# Fitting a minibinder to a MORN repeat surface

A protein face built from β-strands poses an awkward chemical problem: a partner must cover exposed aromatic and aliphatic side chains while accommodating the hydroxyls, charges and backbone groups among them. Here that face belongs to MORN repeat-containing protein 2, from Eumetazoa, possibly a single domain of it, and the partner is a 67-residue minibinder. All structures and binding effects below are inferred by computation, not observed in experiments.

Target sequence: MPAPPVLKGVYIFPNGDRYDGEYVMIDGNLQRNGYGTHTTPDGHRYEGQWIADRMLGKGCLTHPSGASYDGEFMDNKFHGRGKYSWPDGSYVMCNFNDNLLNGQGTYVDPRGQAWVGNFNKLQANNLRFVLNMKT

Starting binder: MRVRVELPKDIEVEVEIDIDENGEVTNVYVPDASKVKEARAEAIASGVYFLAIETKDGEPLFFNVIE

Computed backbone of the complex, before any changes:
């Protein structure tokens, strides 16, 4: 059974988003699949791998603020080894799980001071919610 | 947003993280900083923040914070 052909081009979504990259057509619908860049009118940008319309694999997501994540994705979330950088020059290198820092890593502050530690503590802004999310 | 975090020796510290309408951190304030040398926070994703605390003893602590 042949796989659908991988196509390449530019698509402008009704909401103003723009995709430039590889895709396939499934049941008449465009699915981002392969390498591509997706941008939004408000300034979000993702460049990297796509599978079945989801960010999956290696990629770089840049926020309108200029903060960015460069690393692995799964199911549209930071997942695996990655580097998260902020506009002030600070960054963290760590494993991520479901967008959360998870495991040993290095944080470098804007002055260039490095902190090595374990990034697996979870807190929330509502004490009841934190208790419900205990690991 | 107010977050309570546990430091070593069962010490609980409250941190106030101010967030603007775009989801960006604008201020980090520790009302009782007797055990805290420095606190920083940054947005990672929608509703997800990174909080870094240096204790007075120089111990670095890091927290995922979910709104």
């Amino acid at each position: 059974m042949p796989a659908p052909p991988v196509l390449k081009g530019v698509y402008i979504f009704p909401n103003g988003d723009r995709y430039d990259g590889e895709y396939v057509m499934i049941d008449g619908n465009l699915q981002r699949n392969g390498y591509g860049t997706h941008t939004t009118p408000d300034g979000h940008r993702y460049e990297g791998q796509w599978i079945a319309d989801r960010m999956l694999g290696k990629g770089c997501l840049t926020h309108p603020s200029g903060a960015s994540y460069d690393g692995e994705f799964m199911d549209n979330k930071f997942h695996g080894r990655g580097k998260y950088s902020w506009p002030d020059g600070s960054y963290v290198m760590c494993n991520f799980n479901d967008n959360l820092l998870n495991g040993q890593g290095t944080y470098v502050d804007p002055r260039g001071q490095a902190w090595v530690g374990n990034f697996n503590k979870l807190q929330a802004n509502n004490l009841r919610f934190v208790l419900n999310m205990k690991t | 947003m107010r977050v309570r975090v546990e430091l070593p020796k069962d010490i609980e510290v409250e941190v106030e993280i101010d967030i603007d309408e775009n989801g960006e951190v604008t201020n980090v304030y520790v009302p009782d900083a007797s055990k805290v040398k420095e606190a920083r926070a940054e947005a990672i994703a929608s509703g997800v923040y990174f909080l870094a605390i240096e204790t007075k003893d120089g111990e670095p602590l890091f927290f995922n914070v979910i709104e």

The binder's fourth, fifth and sixth strands supply most of the starting interface, meeting target residues that include W86, L101, Y107, W115 and F119. Each candidate is made from the best design so far, the incumbent, and compared with it. Mutations always refer to the binder.

## E54N

Binder E54, in strand 5, rests against target W115. Replacing it with asparagine is predicted to be harmless, with no gain either. N54 still meets W115, although the pose shifts, so the negative charge appears dispensable. The starting design remains the incumbent.

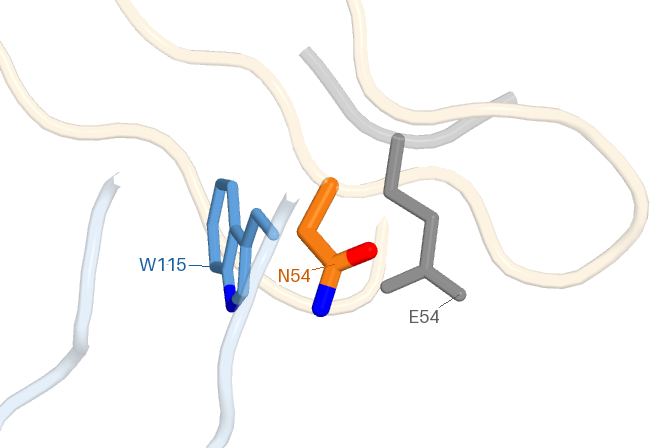
E54N beside target W115, with the old side chain in gray, the new one in orange and target residues in blue. Throughout, dashed lines are the polar contacts of just the one model drawn; the description keeps to bonds found in a majority of the models.

## P60Q/F63Y

In strand 6, binder P60 touches target W115, and F63 touches target K121 and Q123. The calculation neither favors nor disfavors the pair. Q60 keeps W115 and hydrogen-bonds to the backbone of target V116, while Y63 retains only K121. The changes may offset each other or simply matter little, and neither is kept.

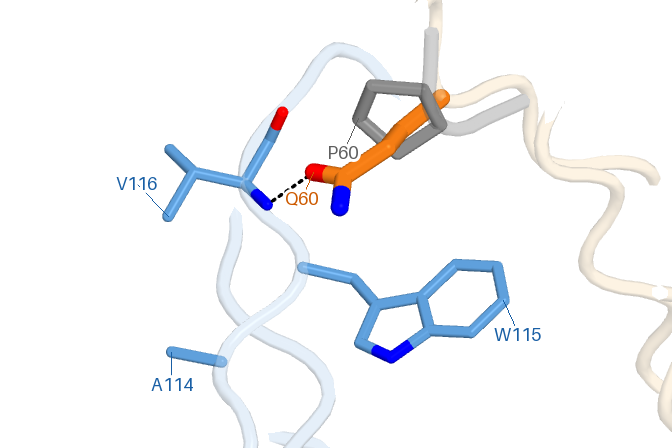
P60Q with target A114, W115 and V116.

## E24N

Binder E24 sits in a loop and only grazes target S65. With asparagine there, the candidate is predicted to bind worse and is dropped. N24 has no persistent target contact, the pose shifts, and binder N64 loses its hydrogen bonds to the backbone of target K121. That distant loss may be the cost, though the contacts do not explain how it arises.

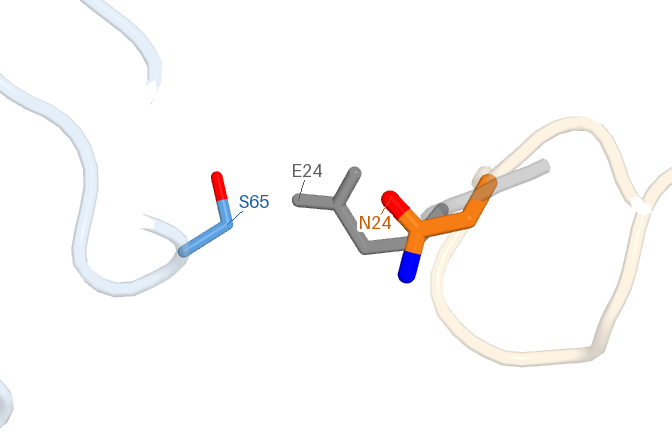
E24N near target S65.

## E42I/F62L

Binder E42, in strand 4, lies against target W86 and near the like charge of D88. Binder F62, in strand 6, meets target Y107, W115 and F119. The double mutation is expected to reduce affinity and is discarded. No reliable binding geometry emerges, and the effect cannot be assigned to either substitution.

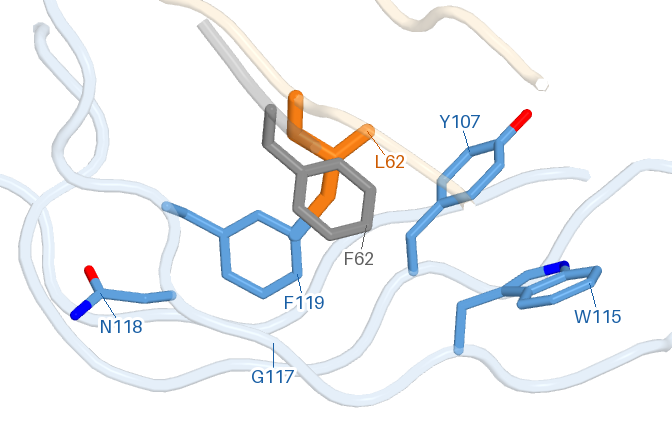
F62L among target Y107, W115, G117 and F119.

## R40Y

Binder R40, in strand 4, hydrogen-bonds to target Y107. Tyrosine here is strongly disfavored by the calculation, so arginine stays. The model cannot place this candidate with confidence. A long, rigid phenol may fit poorly where arginine can bend, but that is conjecture.

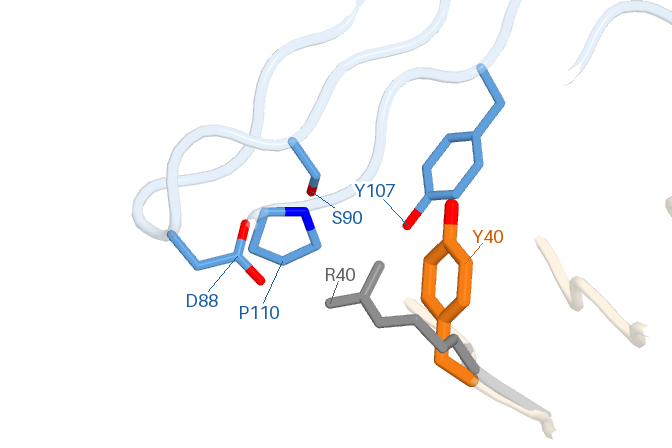
R40Y laid onto the earlier design's pose, with target D88, S90, Y107 and P110.

## I66P

Near the end of strand 6, binder I66 contacts target L100 and L122, and its backbone pairs with those of target Q123 and N125. Proline is predicted to be very harmful and is rejected. The complex has no dependable modelled arrangement. Proline lacks an amide hydrogen and restricts the backbone, so it probably disrupts the strand pairing.

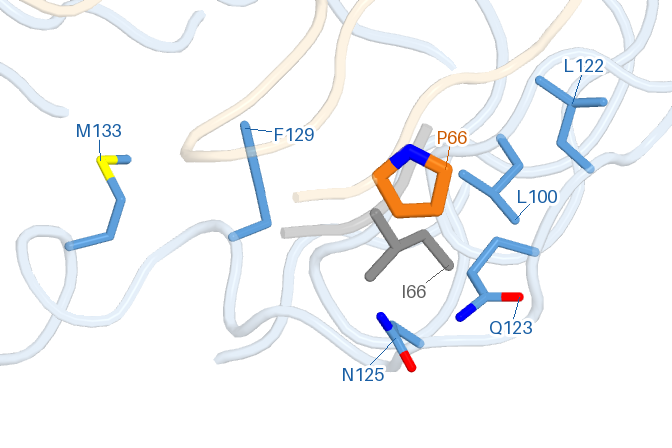
I66P with target L100, L122, Q123 and N125.

## E42H

Binder E42 still leans on target W86, close to the acidic D88. The histidine candidate is predicted to bind far better and becomes the incumbent.

H42 contacts both W86 and Y107 and hydrogen-bonds to target S90 and Y107. Binder A52 also reaches Y107, although I44 and V48 lose their contacts with target L101 and L100. Imidazole likely suits this spot because it removes a repulsion and offers a flat ring with polar nitrogens to a pocket of aromatics and hydroxyls.

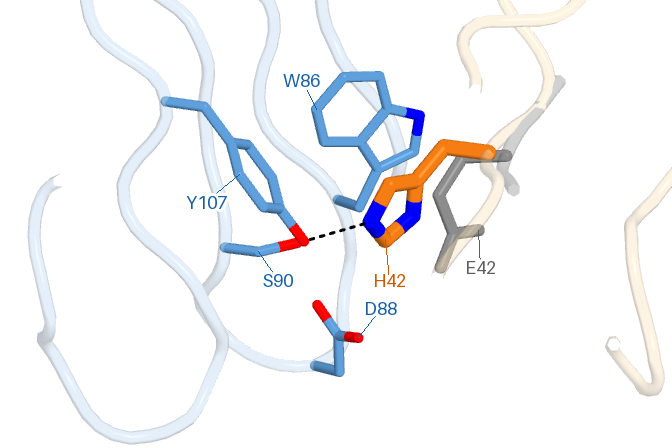
E42H with target W86, D88, S90 and Y107.

## H42F

Binder H42 now touches target W86 and Y107, with hydrogen bonds to S90 and Y107. Phenylalanine in its place is expected to reduce affinity greatly, and histidine is retained. F42 meets the same aromatic residues but cannot form the hydrogen bonds. Ring contact and the absence of a negative charge therefore seem insufficient to explain histidine's advantage.

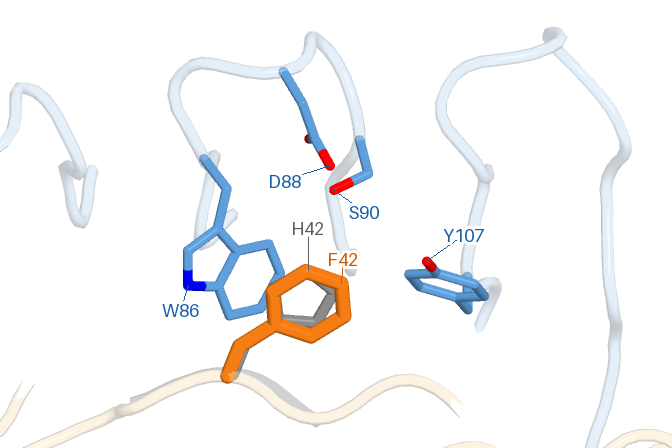
H42F with target W86, D88, S90 and Y107.

## L61F/F62M

In strand 6, binder L61 brushes target K121, while F62 lies across target Y107, W115, G117 and F119. The calculation disfavors this pair, and it is set aside. M62 keeps those neighbors, F61 finds no lasting partner, and the pose shifts. Flexible methionine may fill the patch less well than a ring, but L61F could equally be responsible.

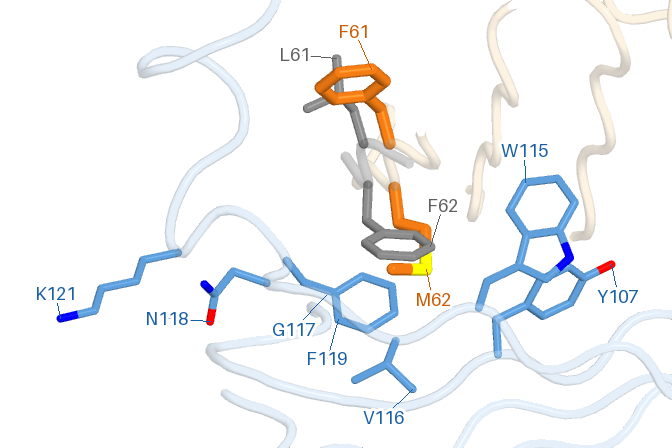
L61F/F62M with target Y107, W115, G117, F119 and K121.

## H42L/F63I

Binder H42 links target W86, S90 and Y107, and binder F63 rests on target K121. Predicted to bind much worse, this candidate is not kept. L42 retains only W86, while I63 touches K121 and Q123. A new salt bridge from binder R40 to target D88 does not rescue it. Losing histidine's hydrogen bonds is a plausible cause, though F63I may contribute.

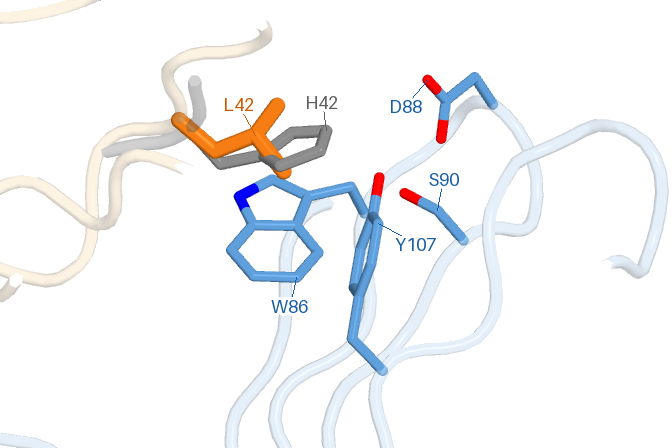
H42L with target W86, D88, S90 and Y107.

## H42R

Arginine replaces binder H42, which sits against target W86 and hydrogen-bonds to S90 and Y107. The mutation is predicted to be very harmful, leaving the incumbent unchanged. R42 keeps W86 and forms a salt bridge with target D88, but gives up S90 and Y107. Pairing with an exposed charge appears to be a poor substitute for histidine's close polar fit.

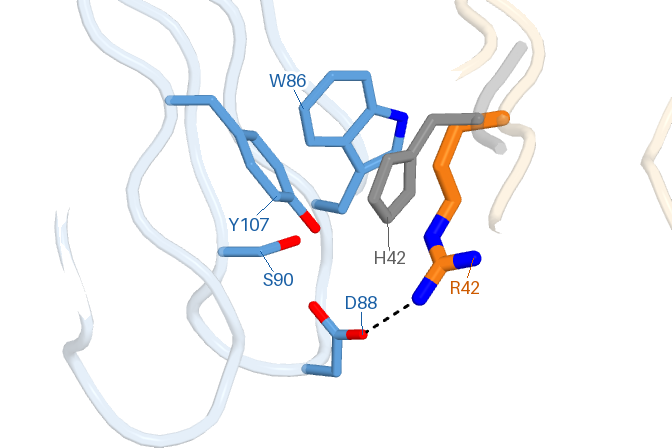
H42R with target W86, D88, S90 and Y107.

## F62E

Binder F62 covers target Y107, W115, G117 and F119. A large drop in affinity is expected with glutamate, so phenylalanine stays. The calculation settles on no trustworthy pose. This mutation removes a hydrophobic ring and would place a carboxylate on an aromatic patch, where shedding its water is probably costly.

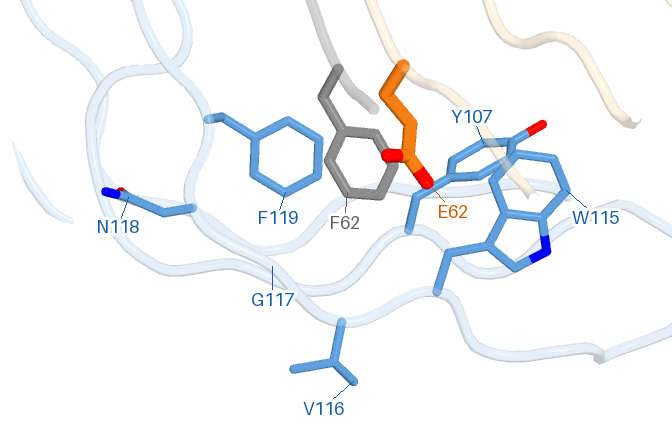
F62E among target Y107, W115, G117 and F119.

## R40H

In the incumbent, binder R40 lies against target Y107 and P110, near the like charge of R111. Histidine is predicted to be helpful and is carried forward alongside H42.

H40 touches target Y107, D109, P110 and W115. Binder E38 gains contact with W115, while F62 loses Y107. A compact, mostly neutral ring probably nestles here while easing the repulsion from R111. Since tyrosine fared poorly in the starting background, aromaticity alone is unlikely to be the explanation.

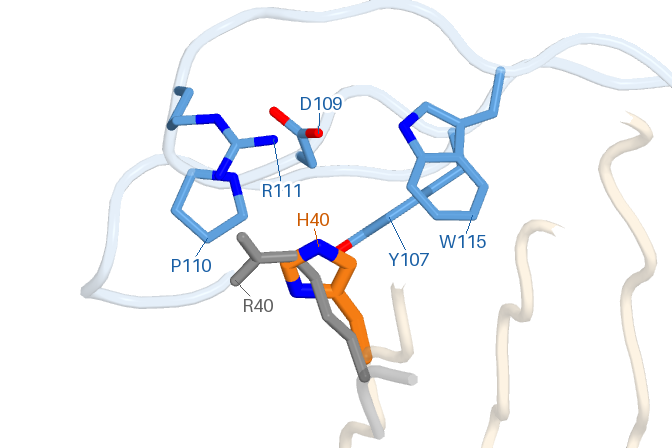
R40H with target Y107, D109, P110, R111 and W115.

## V3L/F62W

Binder V3, in strand 1, touches target N125, and binder F62 meets target W115, V116, G117 and F119. The pair is strongly disfavored by the calculation and is discarded.

L3 moves to target L127 and F129, and W62 spreads onto G105, T106 and Y107. However, the pose shifts, binder P60 leaves W115, and binder R4 loses its backbone hydrogen bond to target Q123. Either larger side chain could be displacing the binder, so broader local contact need not mean a better overall fit.

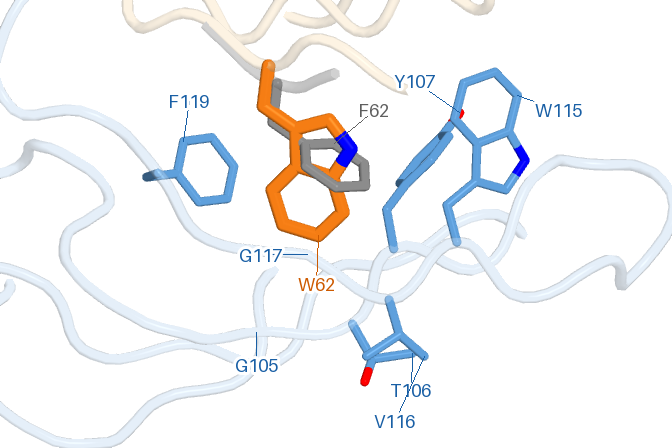
F62W with target G105, T106, Y107, W115 and F119.

## I44L/E54K

Binder I44, in strand 4, contacts target F78, Y84 and W86, with a backbone hydrogen bond to Y84. Binder E54 rests on target W115. Together the mutations are expected to enhance affinity, and both enter the incumbent.

L44 trades F78 for target L101 while keeping its other interactions. K54 stays on W115, and binder F62 regains Y107. Leucine's branching may fit the hydrophobic patch better, and lysine may interact favorably with the tryptophan ring. Neither is tested alone, so the credit belongs to the pair.

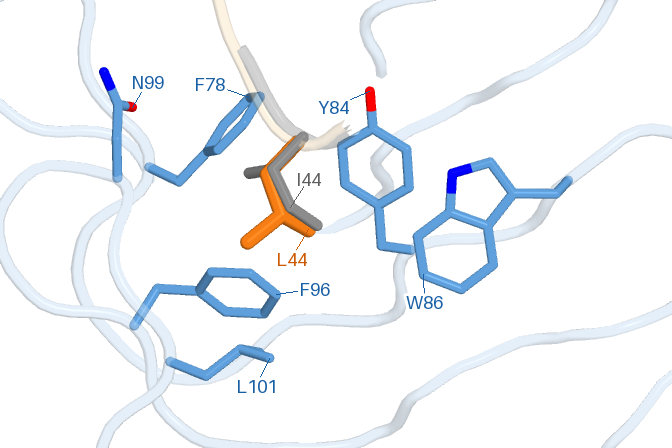
I44L with target F78, Y84, W86 and L101.

## E24D

Binder E24 now touches and hydrogen-bonds to target S65. Shortening it to aspartate is predicted to leave binding about the same, and glutamate is kept. D24 scarcely reaches S65, which suggests that this peripheral hydrogen bond contributes little. Unlike the earlier asparagine, aspartate preserves the charge, although the different backgrounds limit that comparison.

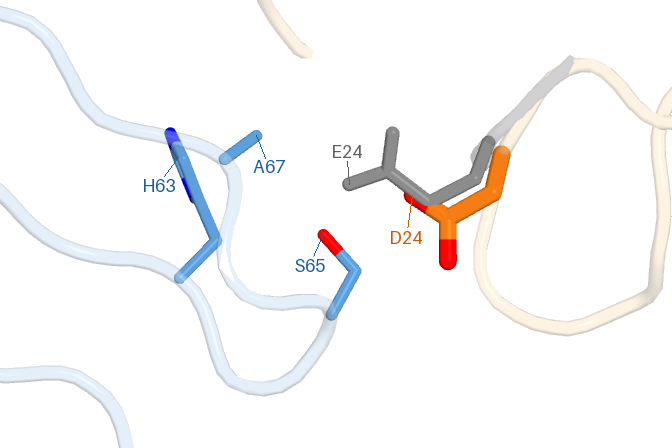
E24D near target H63, S65 and A67.

## H42I

Binder H42 continues to contact target W86 and Y107 and to hydrogen-bond with S90 and Y107. With isoleucine, the design is predicted to bind far worse, so the mutation is rejected. I42 touches only W86, and binder H40 loses target D109. As with the other replacements for histidine, the missing hydrogen bonds to S90 and Y107 offer a likely reason.

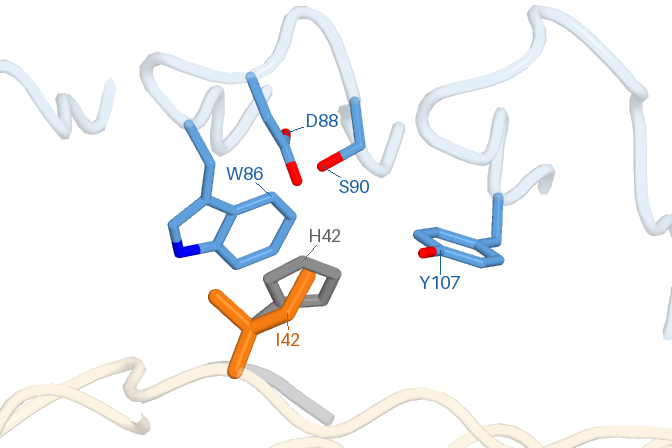
H42I with target W86, D88, S90 and Y107.

## A52L/V65E

Binder A52, in strand 5, sits against target Y107 and W115, while V65, in strand 6, has only a glancing contact with target Q123. The combination is predicted to be very harmful and is not adopted.

L52 keeps both aromatic neighbors, and E65 just reaches target L127. The pose shifts, costing binder L44 its backbone hydrogen bond to target Y84 and binder F50 its contact with target F119. Leucine may be too bulky for alanine's space, but glutamate's lower strand propensity could also matter.

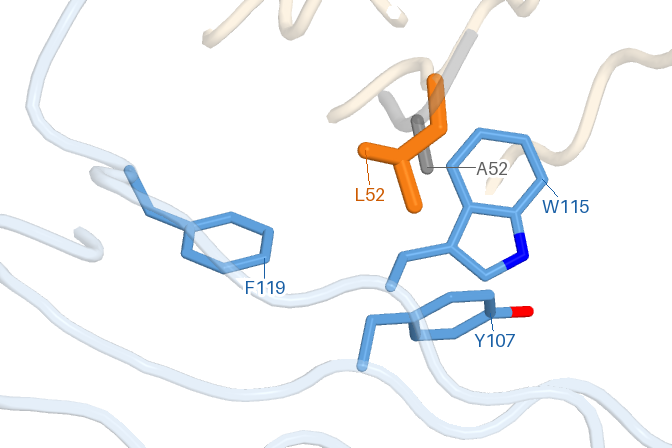
A52L with target Y107, W115 and F119.

## The resulting design

The best design overall carries R40H/E42H/I44L/E54K. It is predicted to bind far better than the starting binder, and its interface is modelled with confidence.

Final binder: MRVRVELPKDIEVEVEIDIDENGEVTNVYVPDASKVKEAHAHALASGVYFLAIKTKDGEPLFFNVIE

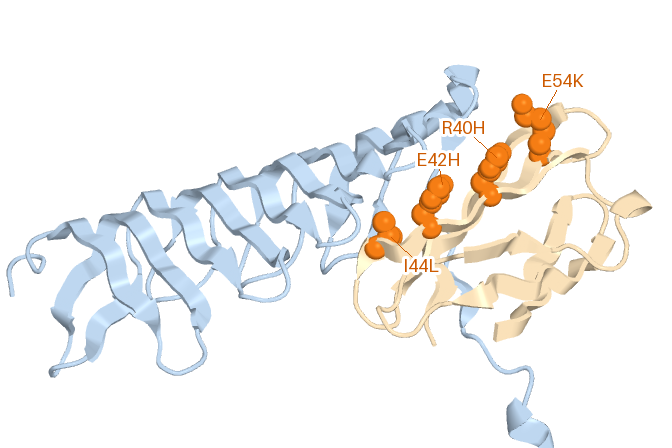
The final complex, with the target in pale blue, the binder in pale orange and the side chains that differ from the start as orange spheres.

## What this target wants from a binder

The predictions favor compact rings that combine surface contact with polar chemistry. The clearest case is histidine at binder position 42, lying against target W86 and Y107 and hydrogen-bonding to S90 and Y107. Glutamate, arginine, phenylalanine and isoleucine all fare much worse there. Histidine is also favored at binder position 40, beside target D109, P110 and W115.

Around these, the modelled interface relies on hydrophobic side chains: binder L44 at target Y84, W86 and L101, F50 among W86, L101, Y107 and F119, and F62 over Y107, W115 and F119. L44 is favored together with K54. Keeping phenylalanine at 62 and alanine at 52 is the cautious choice, although only F62E tests either position alone. At the edge of the site, binder N64 and I66 pair with the target backbone at K121, Q123 and N125, so an intact strand appears important.

The calculations argue against proline at binder position 66, glutamate at 62, tyrosine at 40 and asparagine at 24. They also caution against gaining a salt bridge or extra bulk at the expense of existing hydrogen bonds and the overall pose.